Interviewer: The target is a DUF503 domain-containing protein from Actinomycetota, with this sequence: MFTGILELDLLLGDVHSLKEKRTVVRPIVSEVRRRFEVAVAEVGHLQLHRRSLIGVAVVAPDAAHCRRVLDACERWVVARPEIEVLSAHQRLVGDDDEFEAPDVGDDEPSFAQPRQRPGEEDQP

The starting design is a 70-residue minibinder: FEERLRAAARARGLDERKYEKLRGAFRYFFYKHPGSMPSVEELQEILASFKDEDVRVNPEDIREILRELQ

Predicted complex (target, then binder):
């Protein structure tokens, strides 16, 4: 089982109030939820008129499915003309090998040293 | 770039809806591949992924637009 996570940092041009921000952000969140059947919400920059951080989550039986769904979400959001995506970060959380929860993620059974390197060696 | 794209689209008779979808496809492509220009096929693929059945852009129009934007 895999959980895919996508974070989208949005810049909203020409927005001068939280009311205006809602008219831009709410439709985007609703469309993503409906089109791709994912969990999605605004999760940051809540008090800023011109910024919004959107969080997306999907659960799937394999990593490839998670990636396809998150890629589709990102692609659709990037295409919205009323916003600009400043950054996007995708992350997968899966089985033991893919379980990079937070820590120094480094459980690799090699020597007696439990200092295991991450499965994807070059991931920060 | 958007102004040039809009002018090129208008010259080929694309309405505002087609222009907006094409703009979105270019925005996504440049987001993924900064400094590169897409091929006709790459734009068609992105456009198809939006799942907007009501809006289609003729491949010939795309080809001519790409030619003008180069």
């Amino acid at each position: 089982m895999f959980t895919g996570i996508l974070e989208l940092d949005l810049l909203l041009g020409d927005v001068h109030s939280l009311k205006e921000k809602r008219t831009v952000v709410r439709p985007i969140v609703s469309e993503v939820r409906r089109r791709f059947e994912v969990a999605v919400a605004e999760v940051g920059h809540l008090q800023l008129h011109r910024r919004s951080l959107i969080g997306v989550a999907v659960v799937a039986p394999d990593a490839a499915h998670c990636r396809r769904v998150l890629d589709a979400c990102e692609r659709w959001v990037v295409a919205r003309p009323e916003i600009e995506v400043l950054s996007a970060h995708q992350r997968l959380v899966g089985d033991d090998d893919e379980f990079e929860a937070p820590d120094v993620g480094d459980d690799e059974p090699s020597f007696a040293q439990p200092r295991q390197r991450p499965g994807e060696e070059d991931q920060p | 770039f958007e102004e040039r794209l809009r002018a090129a689209a208008r010259a080929r008779g694309l309405d505002e809806r087609k222009y907006e979808k094409l703009r979105g496809a270019f925005r996504y492509f440049f987001y993924k591949h900064p400094g590169s220009m897409p091929s006709v096929e790459e734009l068609q693929e992105i456009l198809a992924s939006f799942k907007d059945e009501d809006v289609r852009v003729n491949p010939e129009d795309i080809r001519e637009i790409l030619r003008e934007l180069q």

What is the site like?

Designer: It spans the target's helical residues R35, F36, A72, E74, R75, W76, V78 and A79, a loop with R80, P81 and I83, and a strand with E84, V85, S87 and A88. Every structure and outcome here comes from computation, and none reflects a measured affinity.

Interviewer: What does R27W+Y28H do in the binder's second helix?

Designer: The starting design has no reliable pose, so the old contacts are unknown. Predicted binding is weaker. The mutant can't be placed confidently either, leaving the cause open.

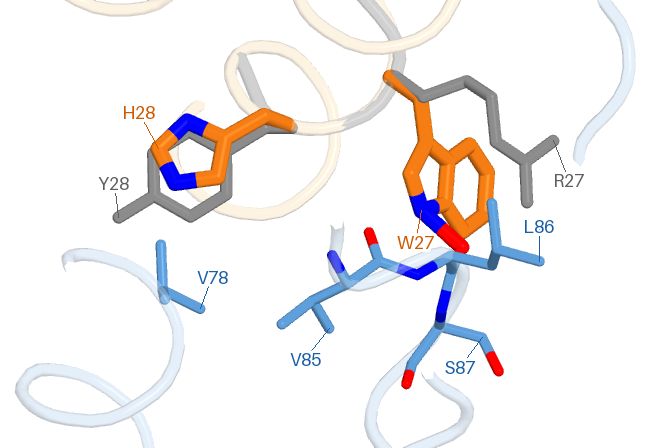
R27W+Y28H near target V78, V85, L86 and S87, with the old binder laid onto the new pose; old side chains are gray, new ones orange and target residues blue. These views use one predicted model apiece and draw its polar contacts as dashes; the description keeps to bonds found in a majority of the models.

Interviewer: And D52E, in a binder loop?

Designer: The aspartate's partners are likewise unknown. Predicted binding is about the same. The longer glutamate forms a salt bridge with target R35, but the mutation isn't kept.

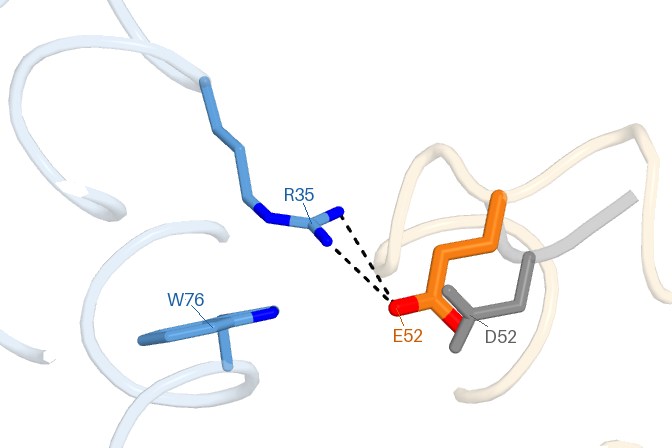
D52E with target R35 and W76.

Interviewer: What about Y31H, in the second helix?

Designer: I can't assign contacts to the tyrosine. The mutant is expected to be a weaker binder. Histidine offers a smaller, more polar ring, though without a dependable pose that explanation is tentative.

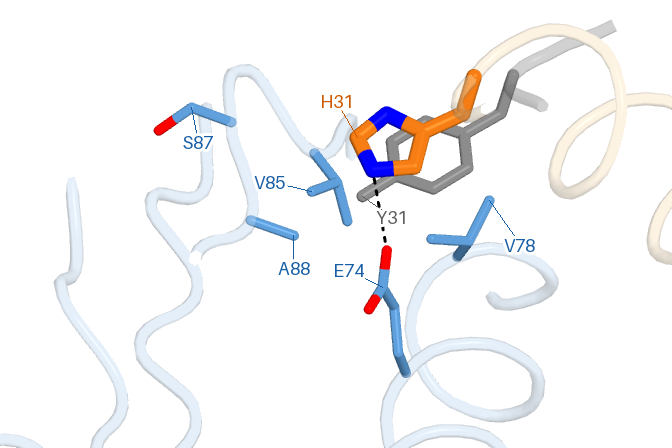
Y31H with target E74, V78, V85, S87 and A88.

Interviewer: How does K21Y+K32R fare in that helix?

Designer: Neither lysine has known partners, and predicted binding is essentially unchanged. The pose stays uncertain, and the starting design remains the running best.

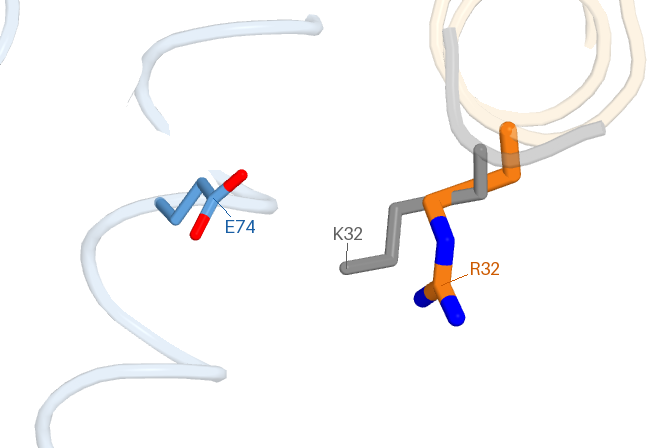
K32R with target E74.

Interviewer: What happens with F1M?

Designer: The phenylalanine sits at the binder's N-terminus, its contacts unknown. The modelled interface improves, making this the running best. There is now a pose to interpret, but the methionine has no consistent target partner, so contacts don't explain the gain.

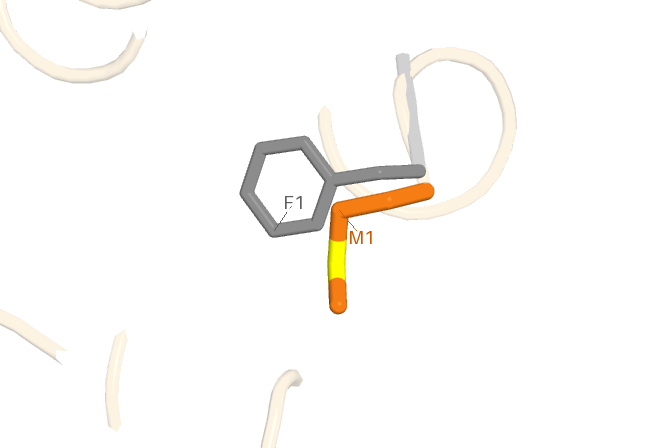
F1M, with the old binder laid onto the new pose and no target residue close enough to draw.

Interviewer: With F1M carried forward, what does Y28L+K32A do?

Designer: Binder Y28 rests against target R75 and V78, while binder K32 grazes target E74. Predicted binding is much weaker, and the pose becomes unreliable. Losing the ring's broad surface or the positive charge near glutamate could matter, but I can't separate the two.

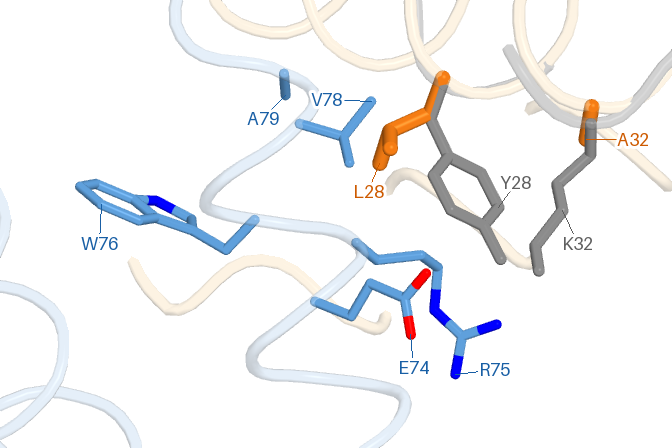
Y28L+K32A laid onto the earlier pose, with target E74, R75, W76, V78 and A79.

Interviewer: And R27W on its own?

Designer: The arginine lies against target A79 and P81 and hydrogen-bonds to the backbone of target R80 and I83. The modelled interface deteriorates, with no trustworthy placement. Tryptophan's rigid ring has only one donor, so it probably can't reach several backbone carbonyls as arginine can.

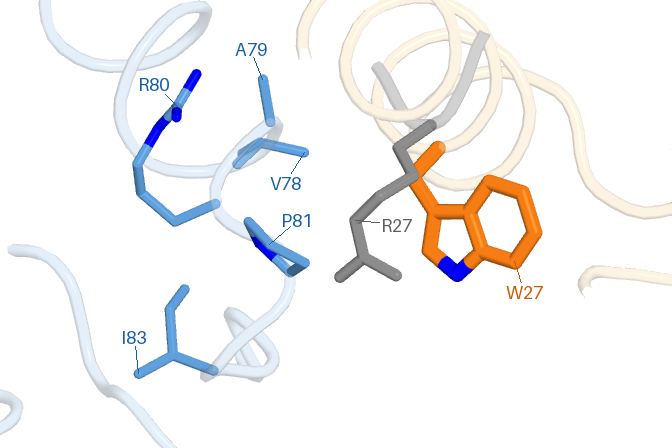
R27W with target V78, A79, R80, P81 and I83.

Interviewer: What about G24R, a helical turn earlier?

Designer: The glycine just brushes target A79. This mutant is expected to be a much weaker binder. Its pose is unresolved, but I suspect the helix passes too close to the target to accommodate a long side chain.

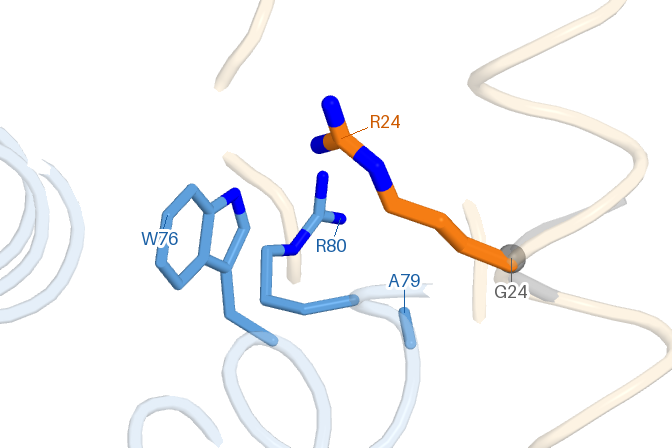
G24R laid onto the earlier pose, with target W76, A79 and R80.

Interviewer: What comes of H33F+L47I?

Designer: Binder H33 is in a loop and L47 in the third helix, neither in steady contact with the target. Predicted binding is stronger, and both mutations join F1M in the running best. The new residues also lack lasting target contacts. An effect on the binder's own packing is possible, but neither mutation can be credited alone.

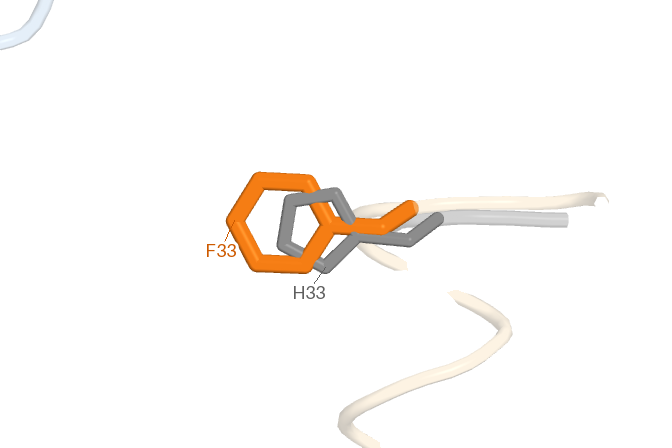
H33F, with no target residue close enough to draw.

Interviewer: How does D52E behave on this background?

Designer: Here the aspartate forms a salt bridge with target R35. With glutamate, predicted binding is weaker. It keeps the bridge and presses against R35, while binder R27 gains a salt bridge with target E84. Those contacts don't explain the decline, though the longer side chain may cost more to hold in place.

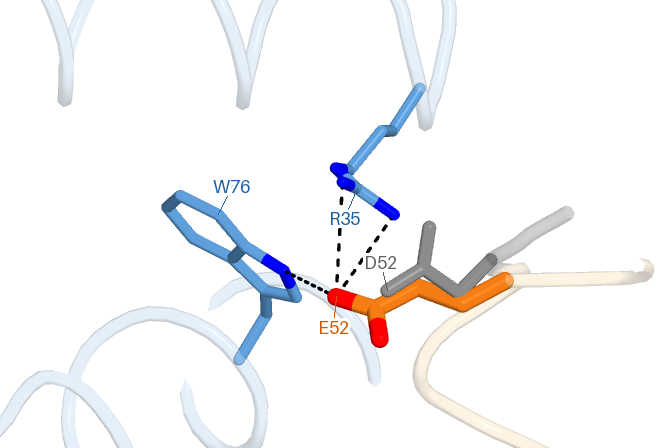
D52E beside target R35 and W76.

Interviewer: And G24T?

Designer: The glycine still makes only glancing contact with target A79. The modelled interface deteriorates sharply, and no convincing pose emerges. Threonine and arginine differ greatly in chemistry, so their shared result suggests a lack of room.

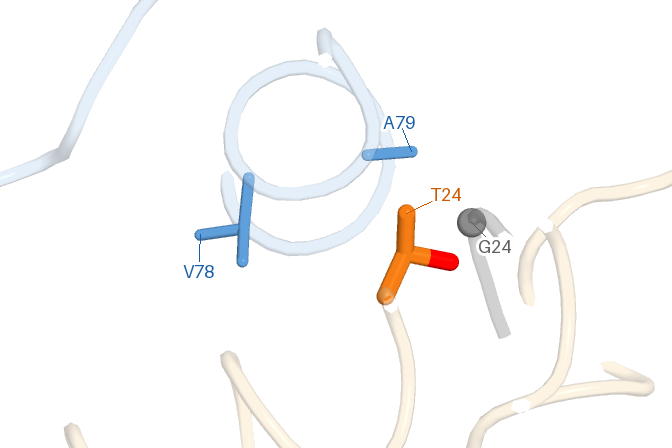
G24T with target V78 and A79.

Interviewer: What does R27Y do?

Designer: In the running best, the arginine hydrogen-bonds to the backbone of target V78, R80 and I83. Predicted binding is far weaker, and the mutant's placement is uncertain. Like tryptophan, tyrosine presumably can't replace that spread of donors.

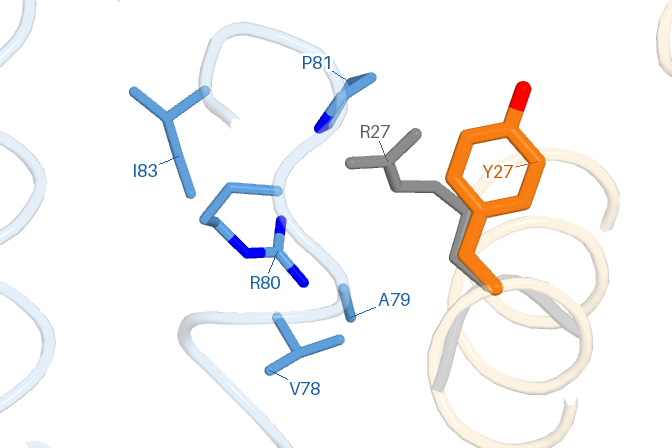
R27Y laid onto the earlier pose, with target V78, A79, R80, P81 and I83.

Interviewer: What about S49V, in the third helix?

Designer: The serine sits against target R75 and hydrogen-bonds to it. The mutant is expected to be a far weaker binder, with no dependable pose. Valine removes the hydroxyl, adds branched bulk and suits helices only modestly, so lost polarity and crowding are both plausible causes.

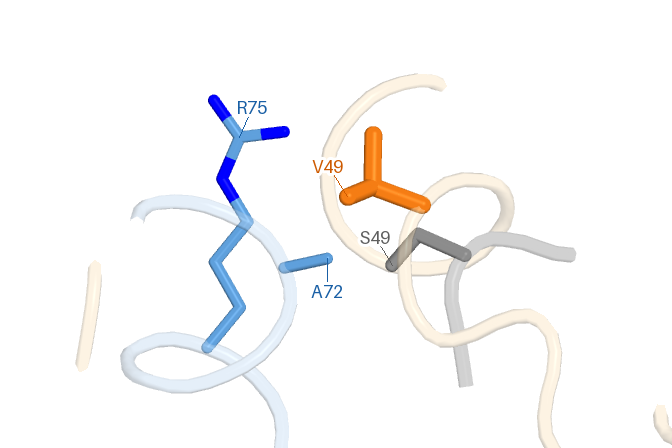
S49V with target A72 and R75.

Interviewer: And R27V?

Designer: Again, the arginine holds the target backbone at V78, R80 and I83. The modelled interface deteriorates. Valine only skims target V78, and its short hydrocarbon side chain can't donate hydrogen bonds, which probably accounts for the loss.

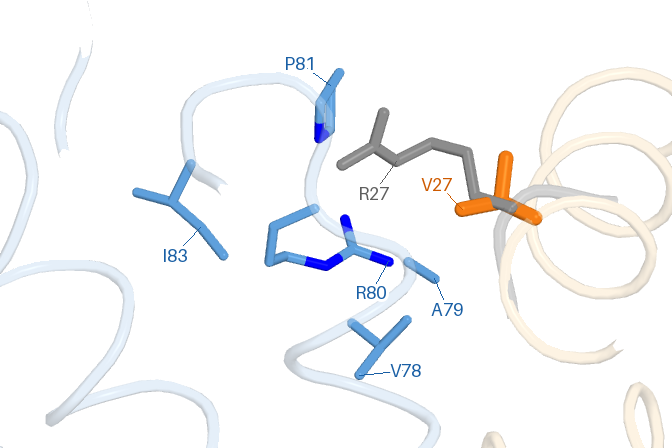
R27V with target V78, A79, R80, P81 and I83.

Interviewer: How does D52Y fare?

Designer: The aspartate pairs with the positive charge of target R35. Predicted binding is much weaker, and the binder can no longer be placed reliably. A bulky, neutral ring can't make that salt bridge, which is the likely problem.

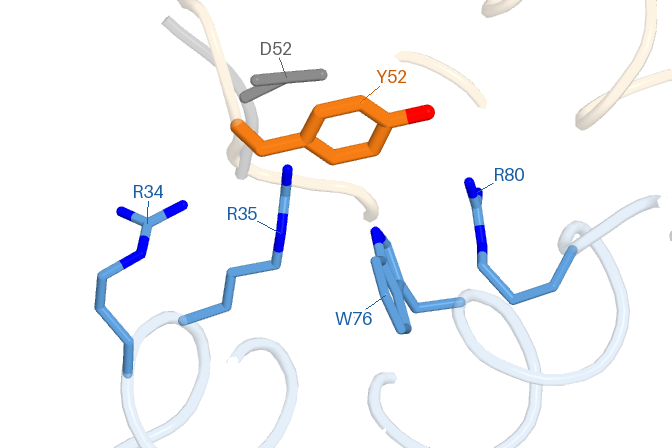
D52Y laid onto the earlier pose, with target R34, R35, W76 and R80.

Interviewer: What happens with Y31W?

Designer: The tyrosine hydrogen-bonds to target E74 and nestles against E74, V78 and V85. The modelled interface improves greatly, so Y31W enters the running best. Tryptophan keeps that packing, extends it to target A88 and hydrogen-bonds to the backbone of target V85. Its larger ring probably covers this mostly nonpolar patch more fully, consistent with the weaker prediction for the smaller histidine.

Nearby, binder Y28 gains packing and a hydrogen bond with target E74, and binder K32 forms a salt bridge with that glutamate. Meanwhile, binder R23 leaves target P81, and binder S49 loses its packing and hydrogen bond with target R75. That bond thus appears dispensable, hinting that valine's trouble at position 49 is its shape.

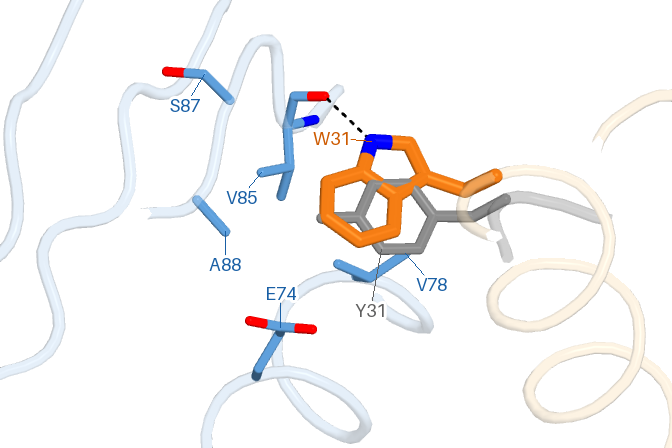
Y31W with target E74, V78, V85, S87 and A88.

Interviewer: And R27V+D52W on top of that?

Designer: Binder R27 bonds to the target backbone at V78, R80 and I83 and leans on A79, while binder D52 bridges to target R35. Predicted binding is far weaker, with no credible pose. Removing both polar anchors is the likely cause, though their shares are unclear.

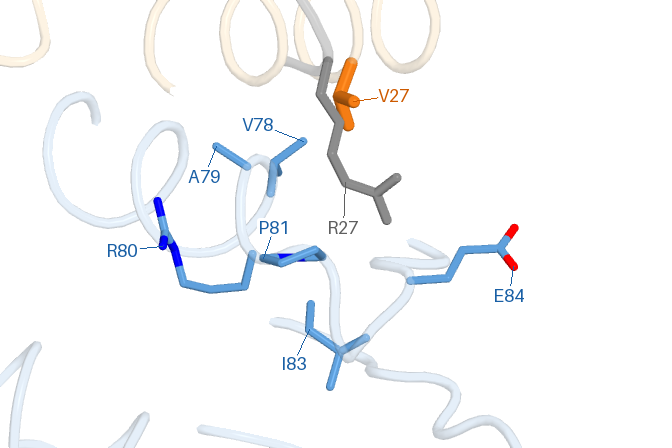
R27V with target V78, A79, R80, P81, I83 and E84.

Interviewer: Which design is best overall?

Designer: The one carrying F1M+Y31W+H33F+L47I. It has a confidently modelled interface and is expected to be a much stronger binder than the start. Its sequence is: MEERLRAAARARGLDERKYEKLRGAFRYFFWKFPGSMPSVEELQEIIASFKDEDVRVNPEDIREILRELQ

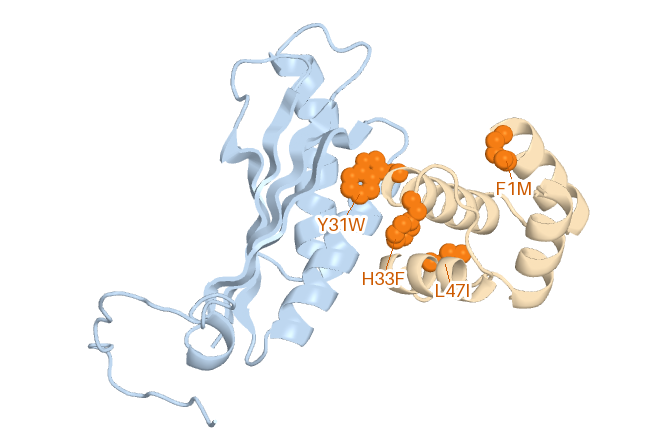
The final complex, with the target pale blue, the binder pale orange and side chains that differ from the start as orange spheres.

Interviewer: What does this target want from a binder?

Designer: On the binder's second helix, the predictions favor tryptophan at 31, spanning the target's helix and strand, and arginine at 27, donating hydrogen bonds to the backbone of target V78, R80 and I83. Tyrosine at 28 and lysine at 32 engage target E74, with the tyrosine also covering R75 and V78.

In the loop after the third helix, they favor aspartate at 52, facing target R35. Binder F50 adds a backbone hydrogen bond to R35 and lies against target R75, W76 and A79, while binder I46 meets target R75 and binder K51 meets target F36. No mutant tests those three positions.

The predictions also favor keeping glycine at 24 and serine at 49, the latter beside target A72. They argue against extra bulk at either, against aromatic or short nonpolar residues at 27, and against a longer acid or an aromatic ring at 52.